Side-chain swaps in an antibody against a MAM domain-containing protein

The starting design is an antibody Fv modelled against a MAM domain-containing protein from Onchocercidae, where it sits on a patch made mostly of loops. All structures here, and all verdicts on binding, are computed rather than measured.

Target sequence: MEEEKYEERRATLSFSYWRSNNISKLDVCIAQQNAFICTYTAPDIVGNELRWIKQKITLSNNLLTPFKIVFRARNIHTPSDIVAVDEIEYSNYPPKAFSSSVCFI

Starting design: VH: EVQLQQSGAELVRPGALVKLSCKASGFTLTYYVIHWVKQRPEQGLELIGWILPLFGRTIYDPKFQDKASITADTSSNTAYLQLSSLTSEDTAVYYCARTGPTQGLYWGQGTTLTVSS VL: DIKMTQSPSSMSASLGESVTITCKASRDIGSHVSWYQQKPWKSPKTLIYYNSKLADGVPSRFSGSGSGQDYSLTISSLESDDTATYYCLQELSEPYTFGSGTKLELK

The predicted pose of the binder on its target:
């Protein structure tokens, strides 16, 4: 068993992003030895306001293999096509690492 | 409502320096690329350059690199275009314009600059 | 610098007609073109960005098309309010450059 090892293994990625327009795109991808998979693409901006957007995503792929988190900017053609990322925080489950609880990873 | 309100007309002498303003209302200037555009009488439009106040990033057309200085004051929500060593070639209407995510540019009303010897 | 050759320099047309204004870039600009309308004594107004995308509030009778070096703005079902000067702008490479303008007058 057990039981909780695979069900409790996940990671949370928090970040803020800003984009100058809807031509430039932002993906969040996972790179592993044999795979490159984009699990998040920032949606097009609706309406007329640009601002920092706070986002939190769950990375529920297999995290037992070494991996890299990749922020990818696409369609960057001119100096005014800008994608910015800030306040990047990664937390690995189990979130109770400080409490010594057995999170079955 | 989104507006760019530009400063009033200027009449200046050759060799002088002028600072034109572009006050944003209805949006926070910090987060937008602000362009400055020159239009001489019976001539087309020329891009001078732009600023992104969020990162303090400015880009100039090479023709204007020694003529123009673009700045922003985020506390007053205002962008500025400073023009130095004025000559008759600087007589023009000057526009500021904001980029939008889906709409290209929003334009201010323009400021007429006349350089009279 | 990328040169934008805009034509015609002026034209007249009748209400309800369709007209096409062209811009030719001195090199491939990858659809990095926008189109502006400027009425007398007014600031320019964005019509089209990224070749074919309509700016908010612009009627669908305005359309942009083209690829490579050759781009056009088409205005269908002309209305008297369409009397203006129209400009293209390349946004591929700085310095960004405007076309020389096309003055459209309705009869």

Numbering runs sequentially along each chain, not by an antibody scheme. Heavy-chain Leu52, Leu54 and Phe55, in CDR-H2, gather around the target's Trp18, while heavy-chain Tyr31 and Tyr32 lie against target Leu50. CDR-H3 hydrogen-bonds to the target's Asn22 and Asn48. Light-chain His32 and Tyr50 meet target His77 and Ile23, respectively. Each step changes the current lead, the best design so far.

Would the antibody bind better or worse after swapping light-chain histidine 32 to glutamine? Far worse, by prediction. The histidine rests against target His77, and with glutamine the complex cannot be modelled reliably. A flexible amide may be a poor substitute for the flat ring. The starting design stays.

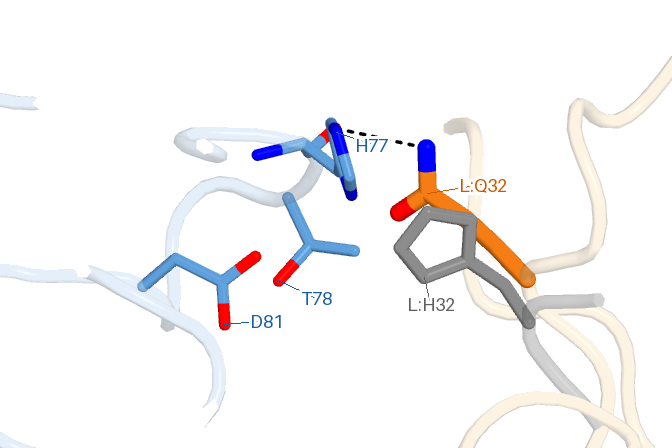
Light-chain histidine 32 to glutamine near target His77, Thr78 and Asp81, with the old side chain gray, the new one orange and target residues blue. Throughout, dashed lines are the polar contacts of just the one model drawn; the description keeps to bonds found in a majority of the models.

True or false: swapping heavy-chain threonine 102 to tyrosine and light-chain leucine 92 to histidine would improve on the current lead? True, predicted binding improves, and both swaps are kept. Both positions only graze the target before and after, so their own contacts do not explain the gain. Elsewhere, heavy-chain Gln103 settles against target Ile23 and light-chain Tyr96 hydrogen-bonds to target Ser80, while heavy-chain Tyr106 loses its bond to target Asn48. The benefit may be indirect, and neither swap can be credited alone.

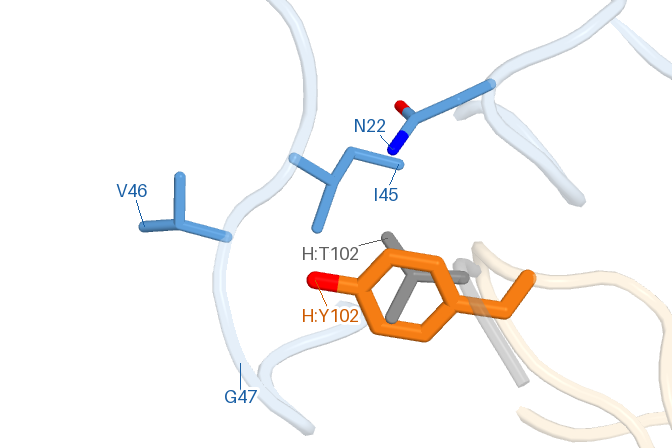
Heavy-chain threonine 102 to tyrosine, with target Asn22, Ile45 and Gly47.

Does changing heavy-chain tyrosine 32 to valine, proline 101 to tyrosine and glutamine 103 to serine make a better binder? No, a far worse one is predicted, with no dependable placement on the target. Valine cannot keep Tyr32's hydrogen bonds to the backbone of target Asn48 and Leu50, and serine is probably too short to replace Gln103's bond to target Asp81. Tyrosine may also crowd the space Pro101 fills beside target Ile45.

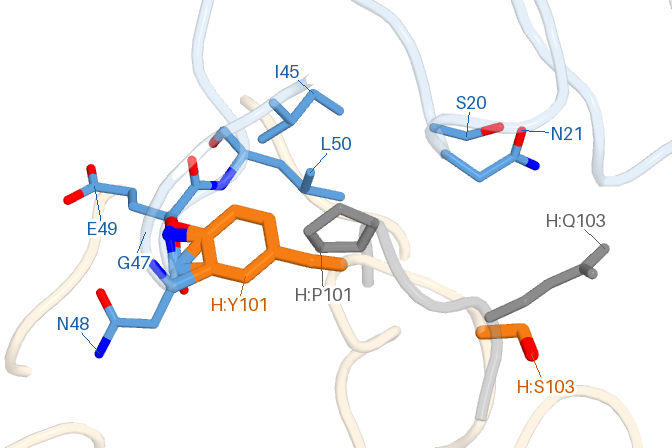
Heavy-chain proline 101 to tyrosine and glutamine 103 to serine, with target Asn21, Ile45, Asn48 and Leu50.

Does it cost any binding to swap heavy-chain leucine 52 to methionine, arginine 57 to methionine and glycine 100 to leucine? Yes, the computed loss is large. In the current lead, Leu52 contacts target Trp18, Arg57 hydrogen-bonds to the backbone of target Pro79, and Gly100 skims target Ser20 and Asn21. Methionine cannot donate that bond, and leucine may not fit where glycine does, but the variant's structure is too uncertain to assign blame.

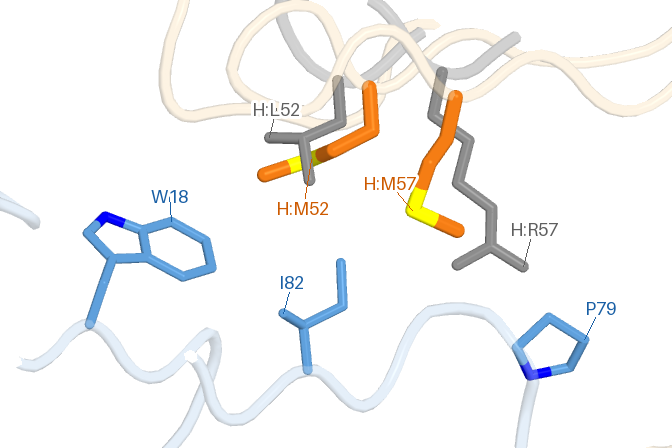
Heavy-chain arginine 57 to methionine and leucine 52 to methionine, with target Trp18, Pro79 and Ile82.

Would binding be better or worse with heavy-chain arginine 57 to proline alone? Much worse, the prediction says, and no convincing complex emerges. Proline cannot supply arginine's hydrogen bond to target Pro79. Its ring also restricts the backbone, which may distort the neighbouring stretch of CDR-H2 that covers target Trp18.

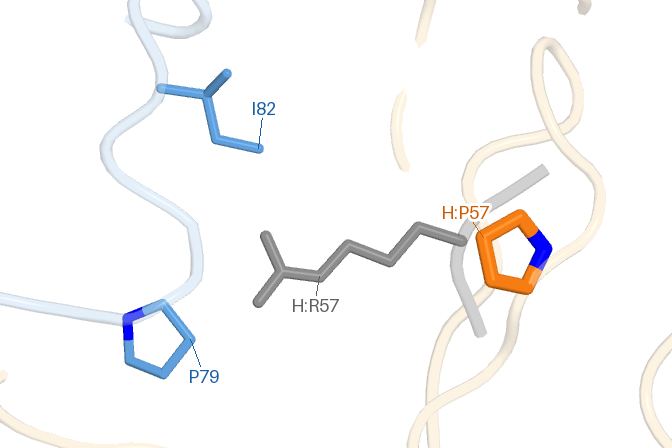
Heavy-chain arginine 57 to proline, laid onto the earlier design's pose, with target Pro79 and Ile82.

True or false: heavy-chain leucine 52 to histidine and phenylalanine 55 to leucine, plus light-chain tyrosine 50 to phenylalanine, would outperform the current lead? False, predicted binding falls far behind. Heavy-chain Leu52 and Phe55 share target Trp18, with Phe55 also reaching target Trp52 and Ala84, while the light-chain tyrosine leans on target Ile23. The new contacts cannot be established, but a more polar residue and a smaller one plausibly weaken the hydrophobic cluster around Trp18.

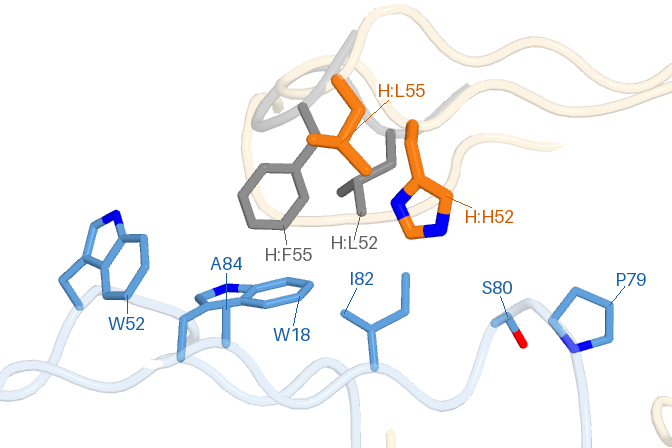
Heavy-chain phenylalanine 55 to leucine and leucine 52 to histidine, overlaid on the earlier pose, with target Trp18, Trp52 and Ala84.

Does heavy-chain glutamine 103 to lysine make this a better binder? Yes, it is predicted to, and the variant becomes the current lead. Glutamine touches target Ile23 and hydrogen-bonds to target Asp81. Lysine keeps the Ile23 contact, adds target Asn21 and forms a salt bridge with Asp81. A long hydrocarbon stem with a positive tip seems to suit this spot, enough to outweigh losses elsewhere, including heavy-chain Arg98's bond to target Asn48.

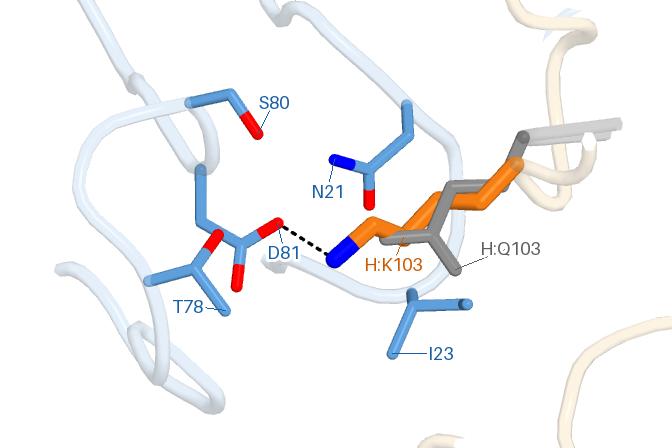
Heavy-chain glutamine 103 to lysine, with target Asn21, Ile23 and Asp81.

Is there a cost to swapping heavy-chain leucine 54 to tyrosine, arginine 57 to valine and tyrosine 102 to glutamine? Yes, modelled binding drops sharply, leaving no trustworthy arrangement. In the current lead, Leu54 lies against target Trp18 and Trp52, and Tyr102 now contacts target Asn22 and hydrogen-bonds to target Asp44. Arg57 by now only brushes the target. Disturbed packing at 54 or 102 could be responsible, though this step cannot separate the swaps.

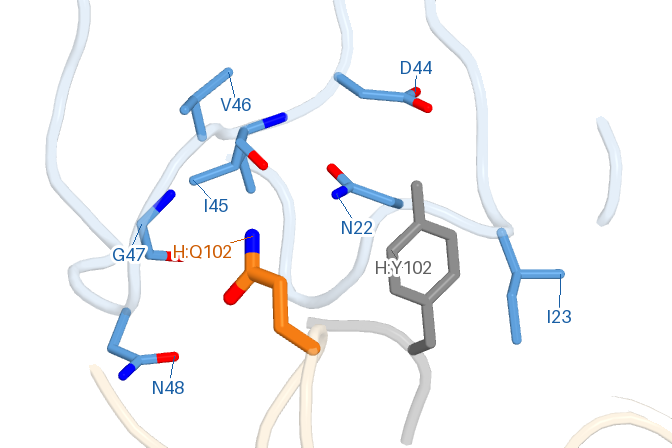
Heavy-chain tyrosine 102 to glutamine, placed on the earlier pose, with target Asn22, Ile23 and Asp44.

Would the antibody bind better or worse after heavy-chain leucine 52 to glycine? Far worse, as computed. Leucine presses on target Trp18, whereas glycine makes no lasting contact. Heavy-chain Pro53 picks up Trp18, but heavy-chain Phe55 loses both that residue and target Trp52. This suggests that Leu52 supports its neighbours as well as covering the tryptophan itself.

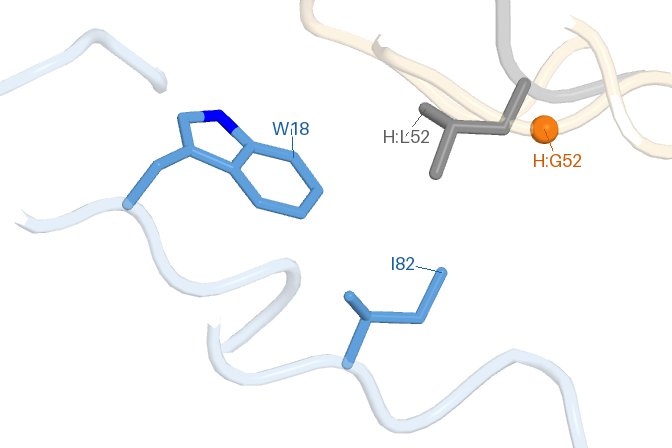
Heavy-chain leucine 52 to glycine, with target Trp18 and Ile82.

True or false: heavy-chain glycine 100 to serine and lysine 103 to serine, with light-chain glutamate 91 to valine, would beat the current lead? False, weaker binding is expected. Heavy-chain position 100 and light-chain position 91 remain marginal contacts, while serine at 103 gives up the salt bridge to target Asp81 and the packing against target Asn21 and Ile23. That is the likeliest cause, and renewed bonds from heavy-chain Arg98 and Tyr106 to target Asn48 do not compensate.

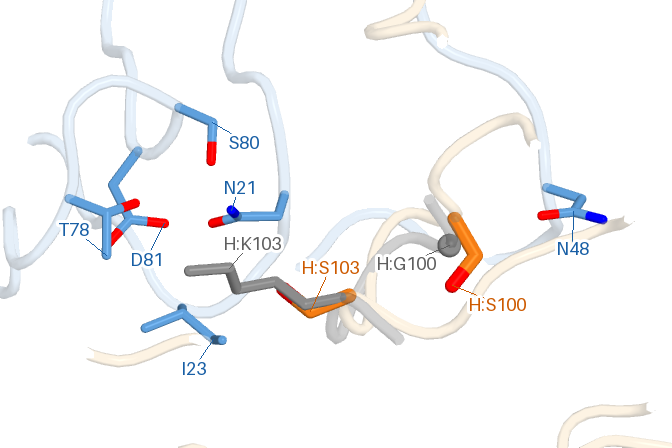
Heavy-chain lysine 103 to serine and glycine 100 to serine, with target Asn21, Ile23, Asn48 and Asp81.

Do heavy-chain tyrosine 32 to isoleucine and lysine 103 to leucine make a better binder? No, a much poorer one is predicted, and its position on the target is unresolved. These hydrocarbon side chains can reproduce neither tyrosine's bonds to the target backbone at Asn48 and Leu50 nor lysine's charge pairing with target Asp81. Either loss could matter.

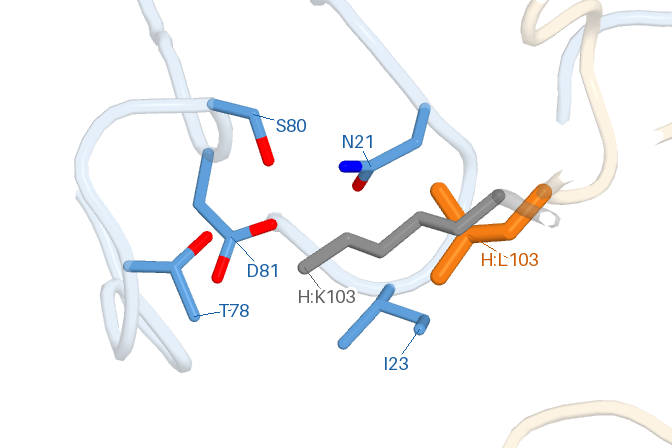
Heavy-chain lysine 103 to leucine, with target Asn21, Ile23 and Asp81.

Does heavy-chain tyrosine 102 to tryptophan cost anything? No, predicted binding holds about level. Tryptophan keeps the contact with target Asn22 and trades a hydrogen bond to target Asp44 for packing against that residue and target Ile23. The position seems to accept either aromatic side chain, and with no clear gain the current lead keeps tyrosine.

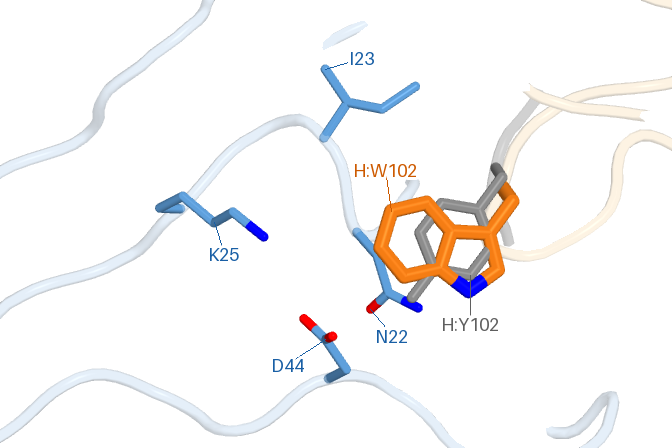
Heavy-chain tyrosine 102 to tryptophan, with target Asn22, Ile23 and Asp44.

Would binding be better or worse with heavy-chain leucine 54 to tyrosine by itself? Far worse, in the model. Leucine touches target Trp18 and Trp52, whereas tyrosine engages only Trp52, adding a hydrogen bond to it. Heavy-chain Leu52 also loses Trp18, and heavy-chain Phe55 loses Trp52. The bulkier ring apparently disrupts more packing than its new bond repays.

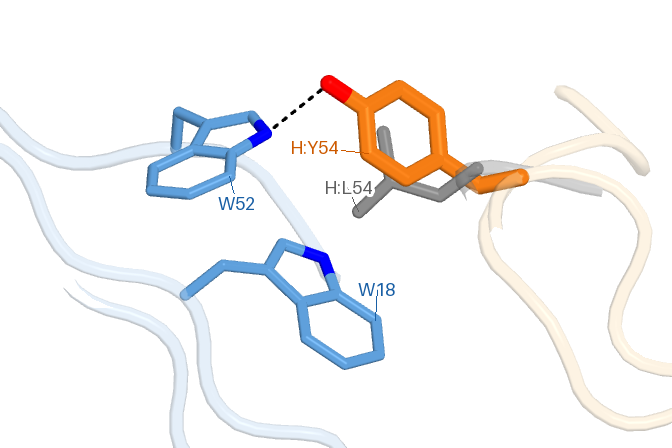
Heavy-chain leucine 54 to tyrosine, with target Trp18 and Trp52.

True or false: heavy-chain tyrosine 32 to lysine, phenylalanine 55 to leucine and proline 101 to leucine would outdo the current lead? False, computed binding is far weaker. Lys32 still touches target Leu50 but lacks tyrosine's bonds to the target backbone. Leu55 lets go of target Trp18, Trp52 and Ala84 and merely grazes Ile82. Leu101 keeps the backbone bond to target Asn22 and adds packing on target Ile45 and Leu50, so the damage more likely comes from positions 32 and 55.

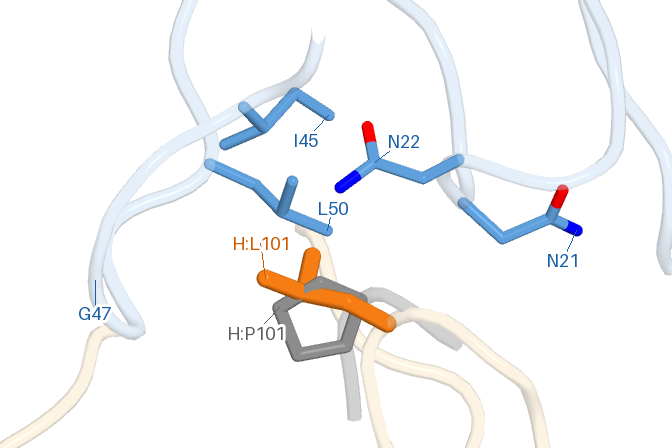
Heavy-chain proline 101 to leucine, with target Asn22, Ile45 and Leu50.

Do heavy-chain tyrosine 32 to arginine and glycine 100 to proline improve the binder? No, it is predicted to be far worse, with no reliable docking. Arginine can donate hydrogen bonds, but may not place them on the backbone of target Asn48 and Leu50 as the rigid tyrosine does. Proline could also strain CDR-H3 where glycine passes target Ser20 and Asn21.

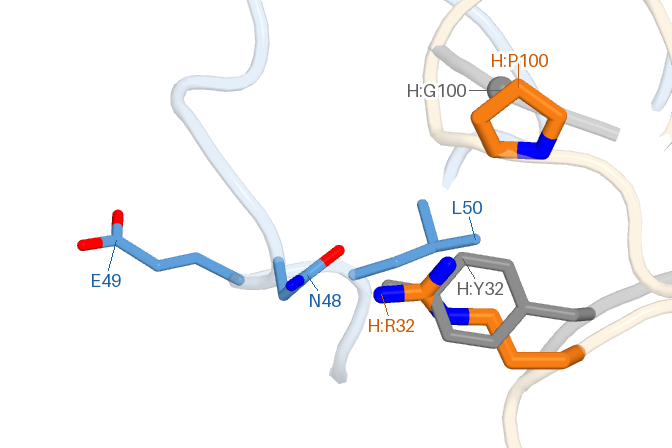
Heavy-chain tyrosine 32 to arginine and glycine 100 to proline, with target Asn48, Glu49 and Leu50.

Is any binding lost by swapping heavy-chain arginine 57 to lysine, proline 101 to alanine and glycine 104 to glutamate? No, predicted binding improves, and all three swaps are kept. Lys57 hydrogen-bonds to the backbone of target Pro79, which arginine was only brushing. Ala101 retains the backbone bond to target Asn22, contacts target Ile45 and bonds through its own backbone to target Asn48, perhaps using the amide hydrogen that proline lacks. Glu104 just reaches Asn48, where glycine had no stable contact, and heavy-chain Lys103 gains a bond to target Thr78. The gain belongs to the swaps as a group.

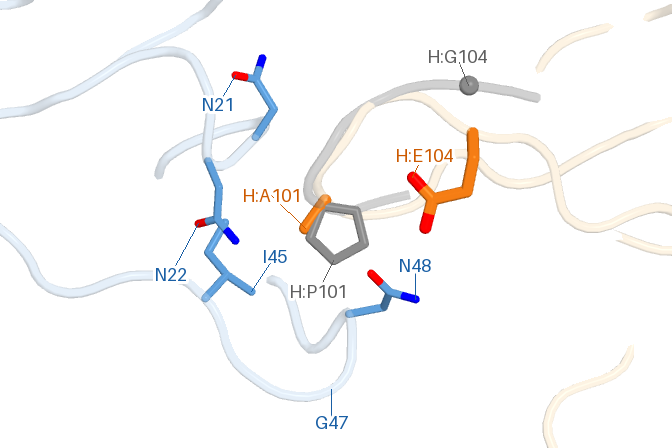
Heavy-chain proline 101 to alanine and glycine 104 to glutamate, with target Asn22, Ile45 and Asn48.

Which design comes out best overall? The one carrying heavy-chain Lys57, Ala101, Tyr102, Lys103 and Glu104 with light-chain His92. It is predicted to bind far better than the start, and its interface is modelled with confidence.

Final design: VH: EVQLQQSGAELVRPGALVKLSCKASGFTLTYYVIHWVKQRPEQGLELIGWILPLFGKTIYDPKFQDKASITADTSSNTAYLQLSSLTSEDTAVYYCARTGAYKELYWGQGTTLTVSS VL: DIKMTQSPSSMSASLGESVTITCKASRDIGSHVSWYQQKPWKSPKTLIYYNSKLADGVPSRFSGSGSGQDYSLTISSLESDDTATYYCLQEHSEPYTFGSGTKLELK

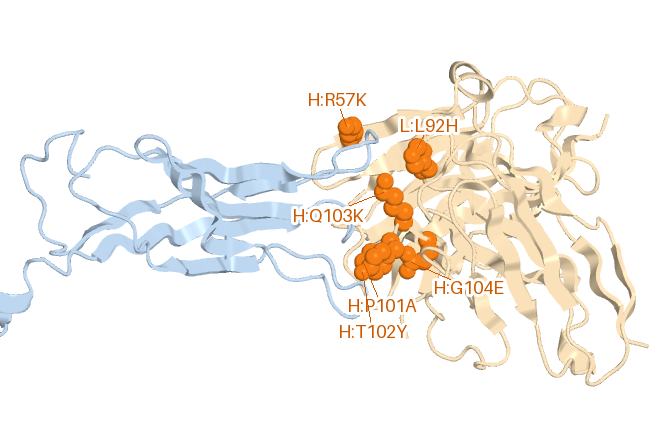
The whole final complex, with the target pale blue, the binder pale orange and side chains that differ from the start as orange spheres.

What does this target want from a binder? The predictions favor a close hydrophobic fit around target Trp18, supplied by heavy-chain Tyr31, Leu52, Leu54 and Phe55, and a long, positive side chain at heavy-chain 103 to pair with target Asp81. Single swaps support Leu52, Leu54 and Lys103, as well as light-chain His32, which ends up beside light-chain Tyr50 on target Ile23.

On the weaker evidence of combined swaps, they favor heavy-chain Tyr32 bonding to the target backbone at Asn48 and Leu50, along with heavy-chain Lys57, Gly100 and Ala101. Heavy-chain 102 takes tyrosine or tryptophan about equally. In the heavy chain, the predictions argue against removing the side chain at 52, enlarging 54 to tyrosine, putting proline at 57 or giving up the charge at 103.